Engineer: The target is an N-acetyltransferase domain-containing protein: MKIEPSSVADIDCIFEFYDLAVAYQKTKFHKHWMGFDRKMVLNEITENRQWKIIIDDEVACVFAITFQDESIWKEKNADAAVYFHRIVTHPKFKGQHLVKRIVTWGLAFAKEKKLHYLRMDTWGDNIELIGYYQKCGFDFLGVITPEYKGLPKHYEGITLSLFQIKVEY

The starting nanobody, numbered sequentially along its chain, is: EVQLVESGGGLVQPGRSLTLSCAASGFTVFSVVTGWYRQAPGKQRELVAAIRGSLTLYADSVKGRFTISRDNAKNSIYLQMNSLRPEDTALYYCAAFFRFGGPVEFYWGQGTQVTVSS

Structure prediction before any mutation:
Amino acid sequence: MKIEPSSVADIDCIFEFYDLAVAYQKTKFHKHWMGFDRKMVLNEITENRQWKIIIDDEVACVFAITFQDESIWKEKNADAAVYFHRIVTHPKFKGQHLVKRIVTWGLAFAKEKKLHYLRMDTWGDNIELIGYYQKCGFDFLGVITPEYKGLPKHYEGITLSLFQIKVEY
Amino acid sequence: EVQLVESGGGLVQPGRSLTLSCAASGFTVFSVVTGWYRQAPGKQRELVAAIRGSLTLYADSVKGRFTISRDNAKNSIYLQMNSLRPEDTALYYCAAFFRFGGPVEFYWGQGTQVTVSS
């Protein structure tokens, strides 16, 4: 298993993963992703903020990182943190605990970068999902209703569950 | 005009097989997500299977029994349903969605009924 930056050659694969996530979300949730800007993802790749997990020469998971998220995290954005976004696992590799592997990688990454928190958000307040991320090591901070300016349109009328891990030095 | 026309539903005995077909027009099936959803009486519509490029996704309840496939030349998708069970009884919808530089748009066929009698 390897975790490495995505390249421009990976862009179509990333969107194939996102497209399948929408198909799943359509009937599992009241909301689904409305789509992502291709230029935004290309910028993430250029800035080494788009990442992939490779298992047996197959892309098993894609995820993105950023170092700021003022729209969702507000005053907590002042903390030195890495934020995980759009974690999508290939259906073949579901149940292999890849989020926990991302957490292990993220702790090492954050220590090297002198960051103090790993953070992520997800839609709603699904109890099973909250429990899943807690088992991966996250603290559940609560549910918020975000202000929608500066966020994708599919965030209108939703709540977000916020999660973090404090990096221990 | 985007259209999705399902066919191949019917009444079958448990343990038998059916193949559902969906003929698409107004778009090319290989360039988008396409799939099958189903709705049983009194239940919410659920994903059965989806295909995008070489990637496939199946509901846990059908994995190993159902196979989604795509024929680009016929601009069609199929659902091979093996080892059918009474709980597979539902109205099966072909679906597609696109991102033509804007928001995701879902398109649905009219549905084809599959009834598995015990």

Analyst: All structures and outcomes here are computed, and none is confirmed by experiment.

Engineer: Does F97S with F106Y make this binder stickier to the target?

Analyst: No, it is predicted to be far less sticky, so the start remains the parent sequence. In the binder's CDR3, F97 rests against target D19, V22 and A23, and F106 against target V22, K26 and H32. Serine removes one ring and tyrosine adds a hydroxyl to the other. The variant has no reliable placement, and this trial cannot separate the swaps.

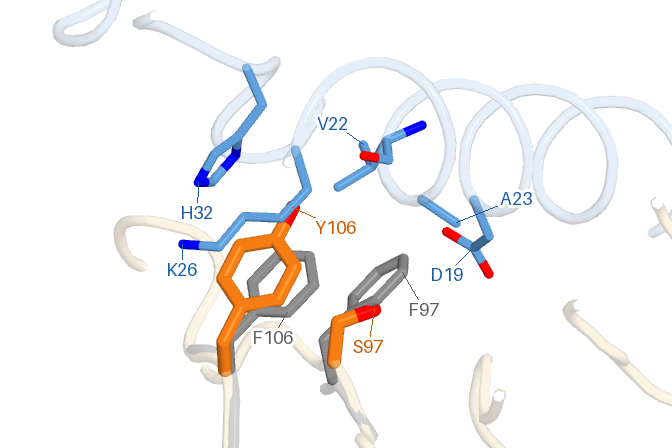
F97S and F106Y overlaid on the parent pose near target D19, V22, A23, K26 and H32, with old side chains gray, new ones orange and target residues blue. Here and below, any dashes link polar atoms that lie close in one sampled model; the text goes by what most predictions agree on, which may be fewer bonds.

Engineer: Does the A50D variant lose affinity?

Analyst: Yes, predicted affinity falls sharply, and the swap is dropped. A50 in CDR2 grazes target L20 and A23. No convincing complex emerges with aspartate, perhaps because burying a charge beside these nonpolar helix residues is costly.

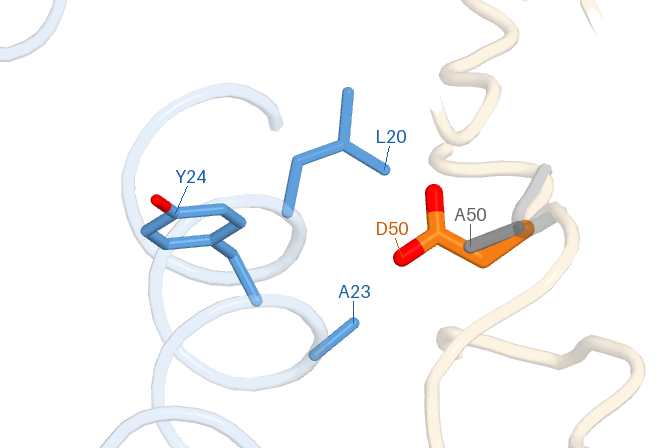
A50D overlaid on the parent pose near target L20, A23 and Y24.

Engineer: By your best estimate, does V104Y with F106R strengthen, weaken or preserve binding?

Analyst: It greatly weakens predicted binding, so neither swap stays. V104 in CDR3 touches target H32 and M34 and shares a backbone hydrogen bond with the latter. The variant's position is uncertain. Arginine may be repelled by target K26, which the binder's F106 lies against, though the tyrosine could also contribute.

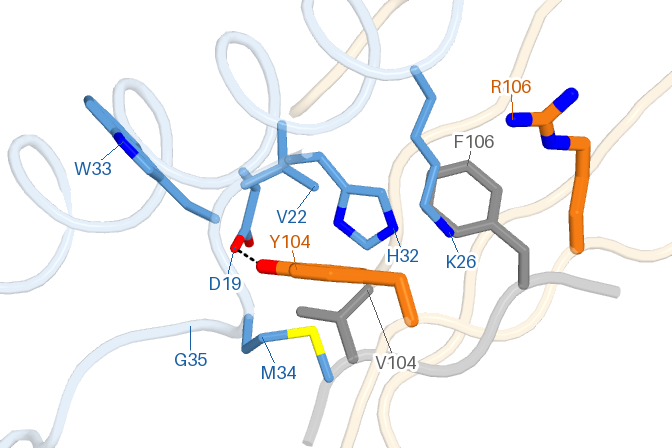
V104Y and F106R near target D19, V22, K26, H32 and M34.

Engineer: Does binding survive T56P with R99Y intact?

Analyst: No, it is expected to weaken severely, and the parent sequence stands. R99 in CDR3 lies against target F15 and forms a salt bridge with target D19, while T56 in CDR2 only brushes target P91. Tyrosine cannot supply that charge, and proline restricts the backbone. Either could explain why the variant finds no dependable fit.

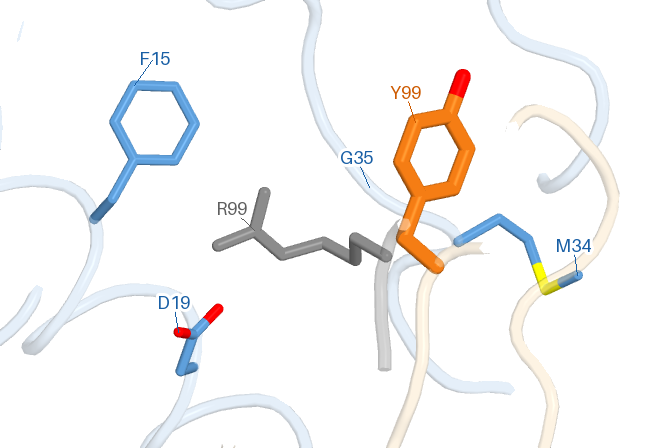
R99Y overlaid on the parent pose near target F15, D19, M34 and G35.

Engineer: Is the interaction likely to be reinforced by L55I?

Analyst: Yes, it is predicted to be reinforced, and L55I joins the parent sequence. This CDR2 residue keeps its contacts with target F17, L20 and H90 and trades E16 for P91. Isoleucine branches closer to the backbone, which may suit this largely nonpolar patch. Nearby, binder R52 loses its packing against target D19.

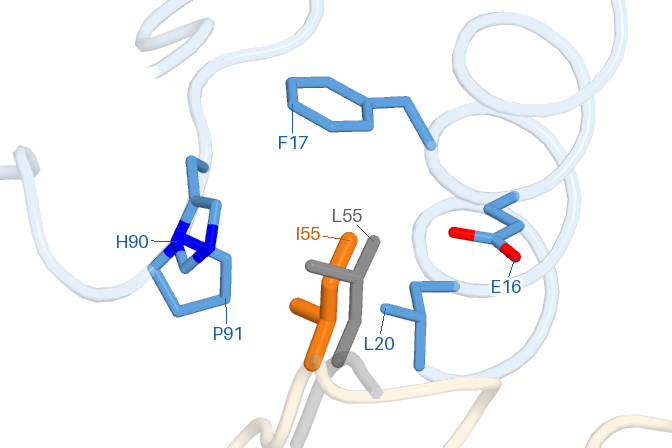
L55I near target E16, F17, L20, H90 and P91.

Engineer: Does G102E lose or gain affinity relative to the parent sequence?

Analyst: It loses predicted affinity, so glycine stays. This CDR3 position goes from skimming target M34 to skimming target D37, while binder R52 regains its packing against target D19. Bringing two acids together, or losing glycine's flexibility, may be the cost, but such faint contacts do not settle it.

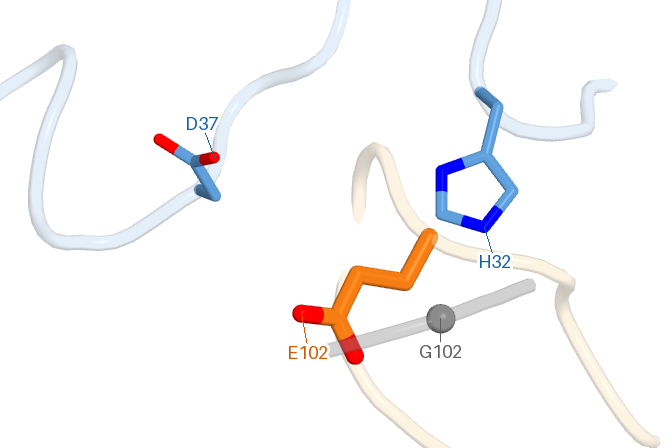
G102E near target H32 and D37.

Engineer: Does R99S with V104D make the binder stickier?

Analyst: No, it is modelled as much less sticky, and both swaps are discarded. Serine cannot reproduce binder R99's salt bridge to target D19 and is probably too short to reach target F15 and G35. Aspartate puts a charge where valine meets target M34. With no trustworthy complex, both explanations remain possible.

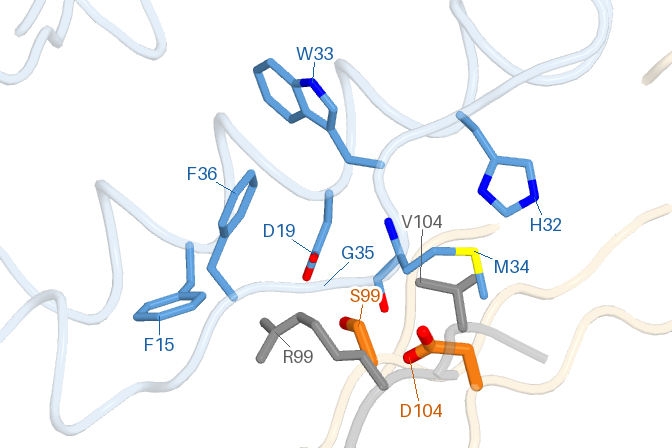
R99S and V104D overlaid on the parent pose near target F15, D19, M34 and G35.

Engineer: Does the variant with V33R and A50W lose affinity?

Analyst: Yes, the predicted loss is large, so the parent sequence is unchanged. V33 in CDR1 sits against target D19, and binder A50 lies close to target L20 and A23. The variant cannot be placed reliably, and two much larger side chains plausibly crowd the target helix.

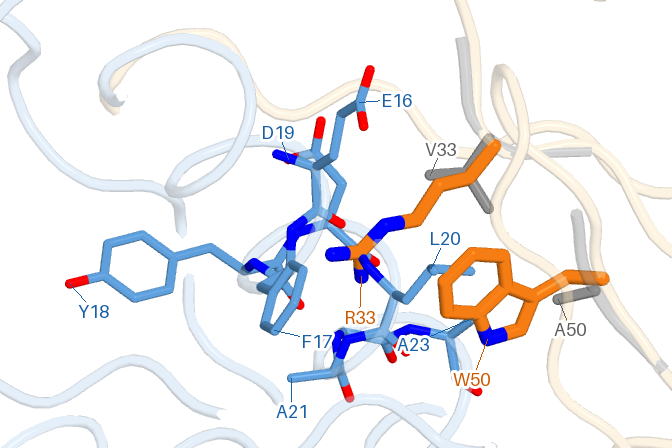
V33R and A50W overlaid on the parent pose near target D19, L20 and A23.

Engineer: Would you estimate that F106Y alone strengthens, weakens or preserves binding?

Analyst: It weakens computed binding drastically and is not kept. Binder F106 now leans on target V22 and K26, and one added hydroxyl leaves the complex uncertain. That group may lack room or a partner at the ring's tip, but the contacts do not explain so large an effect.

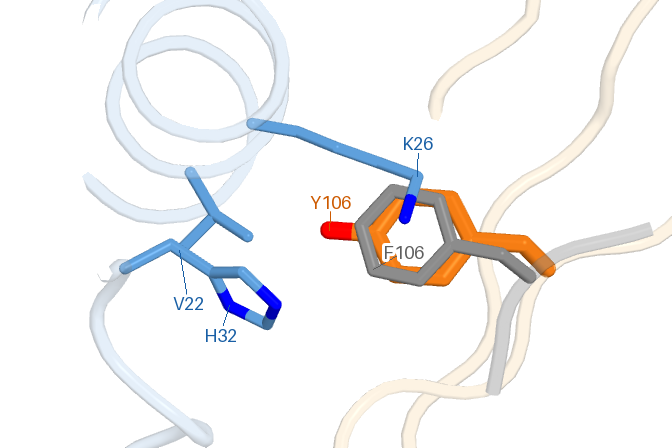
F106Y near target V22, K26 and H32.

Engineer: Does binding survive V33Q intact?

Analyst: No, predicted binding is far weaker, so valine stays. Binder V33 fits against target D19, whereas glutamine yields no clear binding arrangement. A longer, polar side chain may fit poorly here, consistent with the earlier trial containing V33R.

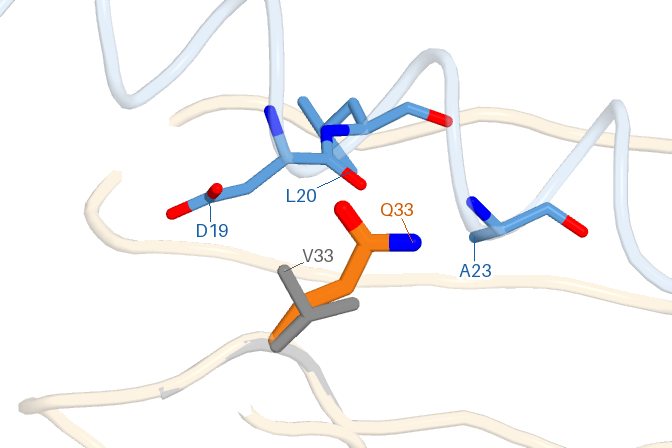
V33Q overlaid on the parent pose near target D19, L20 and A23.

Engineer: Is V104Y with F106D likely to reinforce the interaction?

Analyst: Yes, the predicted interaction is stronger, and both enter the parent sequence. Binder Y104 retains valine's packing and backbone hydrogen bond with target M34, reaches target D19, V22 and G35, and hydrogen bonds to D19. Binder D106 replaces ring packing with a salt bridge to target K26.

Elsewhere, binder F97 shifts from target V22 to K26, binder Q44 and R52 gain packing against target F29 and D19 respectively, and framework Y37 and L47 lose contacts with target T27. Since V104Y fares badly alongside F106R, charge at 106 probably matters, although those variants also differ at 55.

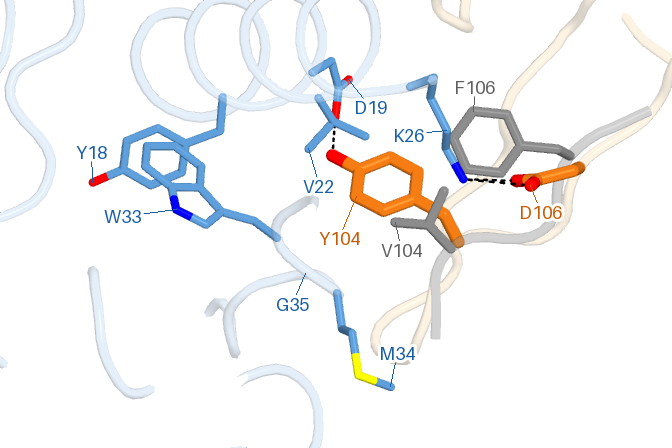
V104Y and F106D near target D19, V22, K26, M34 and G35.

Engineer: Does R52N with T56V lose or gain affinity?

Analyst: It loses a great deal of predicted affinity and is set aside. R52 in CDR2 forms salt bridges with target E16 and D19 and touches L20, while asparagine offers only a hydrogen bond to the E16 backbone. Binder position 56 grazes target P91 either way. The framework regains contacts with target T27 but loses those with K26 and F29. The missing salt bridges are the likeliest cause, though neither swap is isolated.

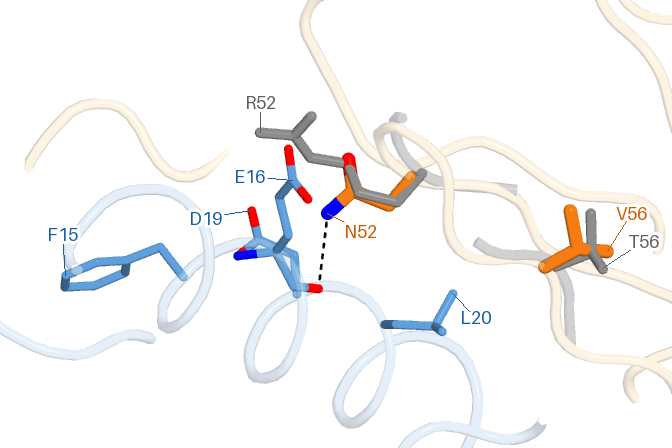
R52N and T56V near target F15, E16, D19 and L20.

Engineer: Does F100K with P103Y make the binder stickier?

Analyst: Yes, it is predicted to be stickier, and both CDR3 swaps join the parent sequence. Binder F100 has no consistent contact and P103 brushes target M34, while their replacements merely skim target G35. That hardly explains the gain, which may be indirect. Binder Q44 trades packing against target F29 for a hydrogen bond to H30, binder V33 reaches target L20, and binder Y37 moves from target K26 to T27. Binder Y104 loses its backbone hydrogen bond to target M34.

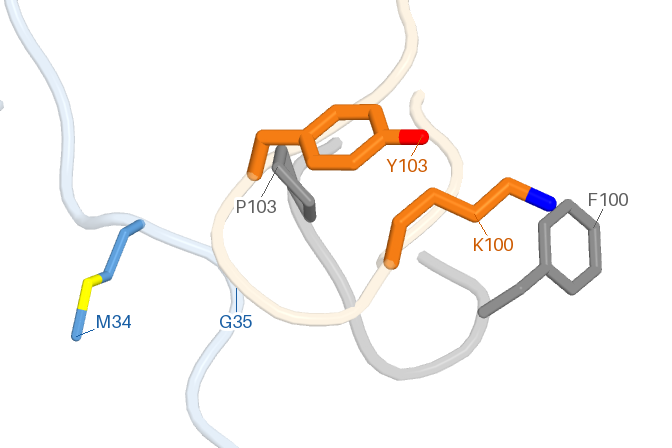
F100K and P103Y near target M34 and G35.

Engineer: What is your estimate for I51L with I55V: stronger, weaker or preserved binding?

Analyst: Weaker, by prediction, so both isoleucines stay. Binder position 51 has only glancing contact with target L20 before and after. Valine at 55 keeps target L20, H90 and P91 but no longer reaches F17. Its shorter side chain may be responsible, though I51L could contribute.

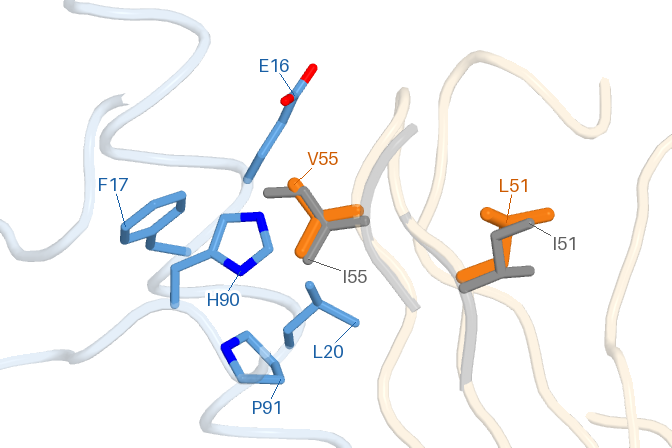
I51L and I55V near target F17, L20, H90 and P91.

Engineer: Does binding survive I55D with D106G intact?

Analyst: No, modelled binding drops steeply, and neither swap is kept. Aspartate puts a charge where binder I55 meets target F17, L20, H90 and P91, and glycine removes the acid paired with target K26. No credible complex emerges, and either change could be responsible.

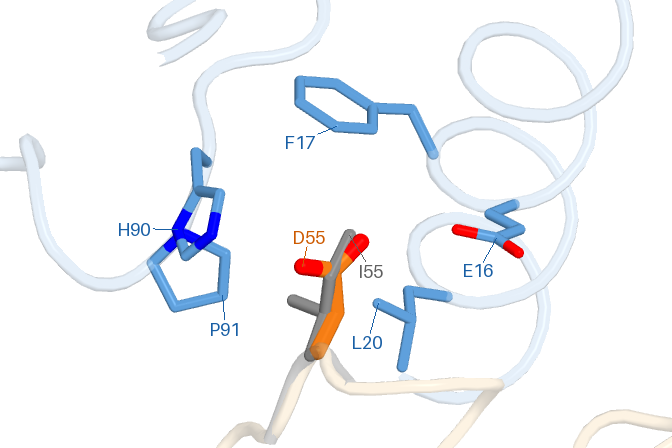
I55D overlaid on the parent pose near target F17, L20, H90 and P91.

Engineer: Which design ranks best overall?

Analyst: The one carrying L55I, F100K, P103Y, V104Y and F106D, which has a confidently modelled interface and is predicted to bind far better than the start: EVQLVESGGGLVQPGRSLTLSCAASGFTVFSVVTGWYRQAPGKQRELVAAIRGSITLYADSVKGRFTISRDNAKNSIYLQMNSLRPEDTALYYCAAFFRKGGYYEDYWGQGTQVTVSS

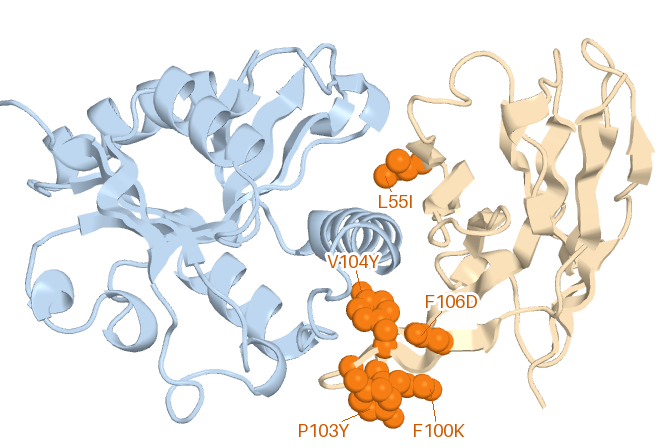
The final complex, with the target pale blue, the binder pale orange and side chains that differ from the start as orange spheres.

Engineer: What does this target want from a binder?

Analyst: The predictions favor complementary charges along the target helix: arginines at binder 52 and 99 by target D19, and aspartate at 106 by target K26. That aspartate is favored together with tyrosine at 104, which spans target D19, V22, M34 and G35. Isoleucine suits binder 55 against target F17, L20, H90 and P91. Binder F97 and the unvaried Y37, Q44, L47 and L57 extend the interface, while K100 and Y103 help as a pair, perhaps indirectly.

The predictions also favor keeping the binder's compact V33, A50 and G102. They argue against long side chains at 33, acids at 50 or 102, and tyrosine at 106. Paired swaps suggest, less certainly, avoiding bulk at 50, a shorter or charged residue at 55, arginine at 106, and the loss of either arginine facing target D19.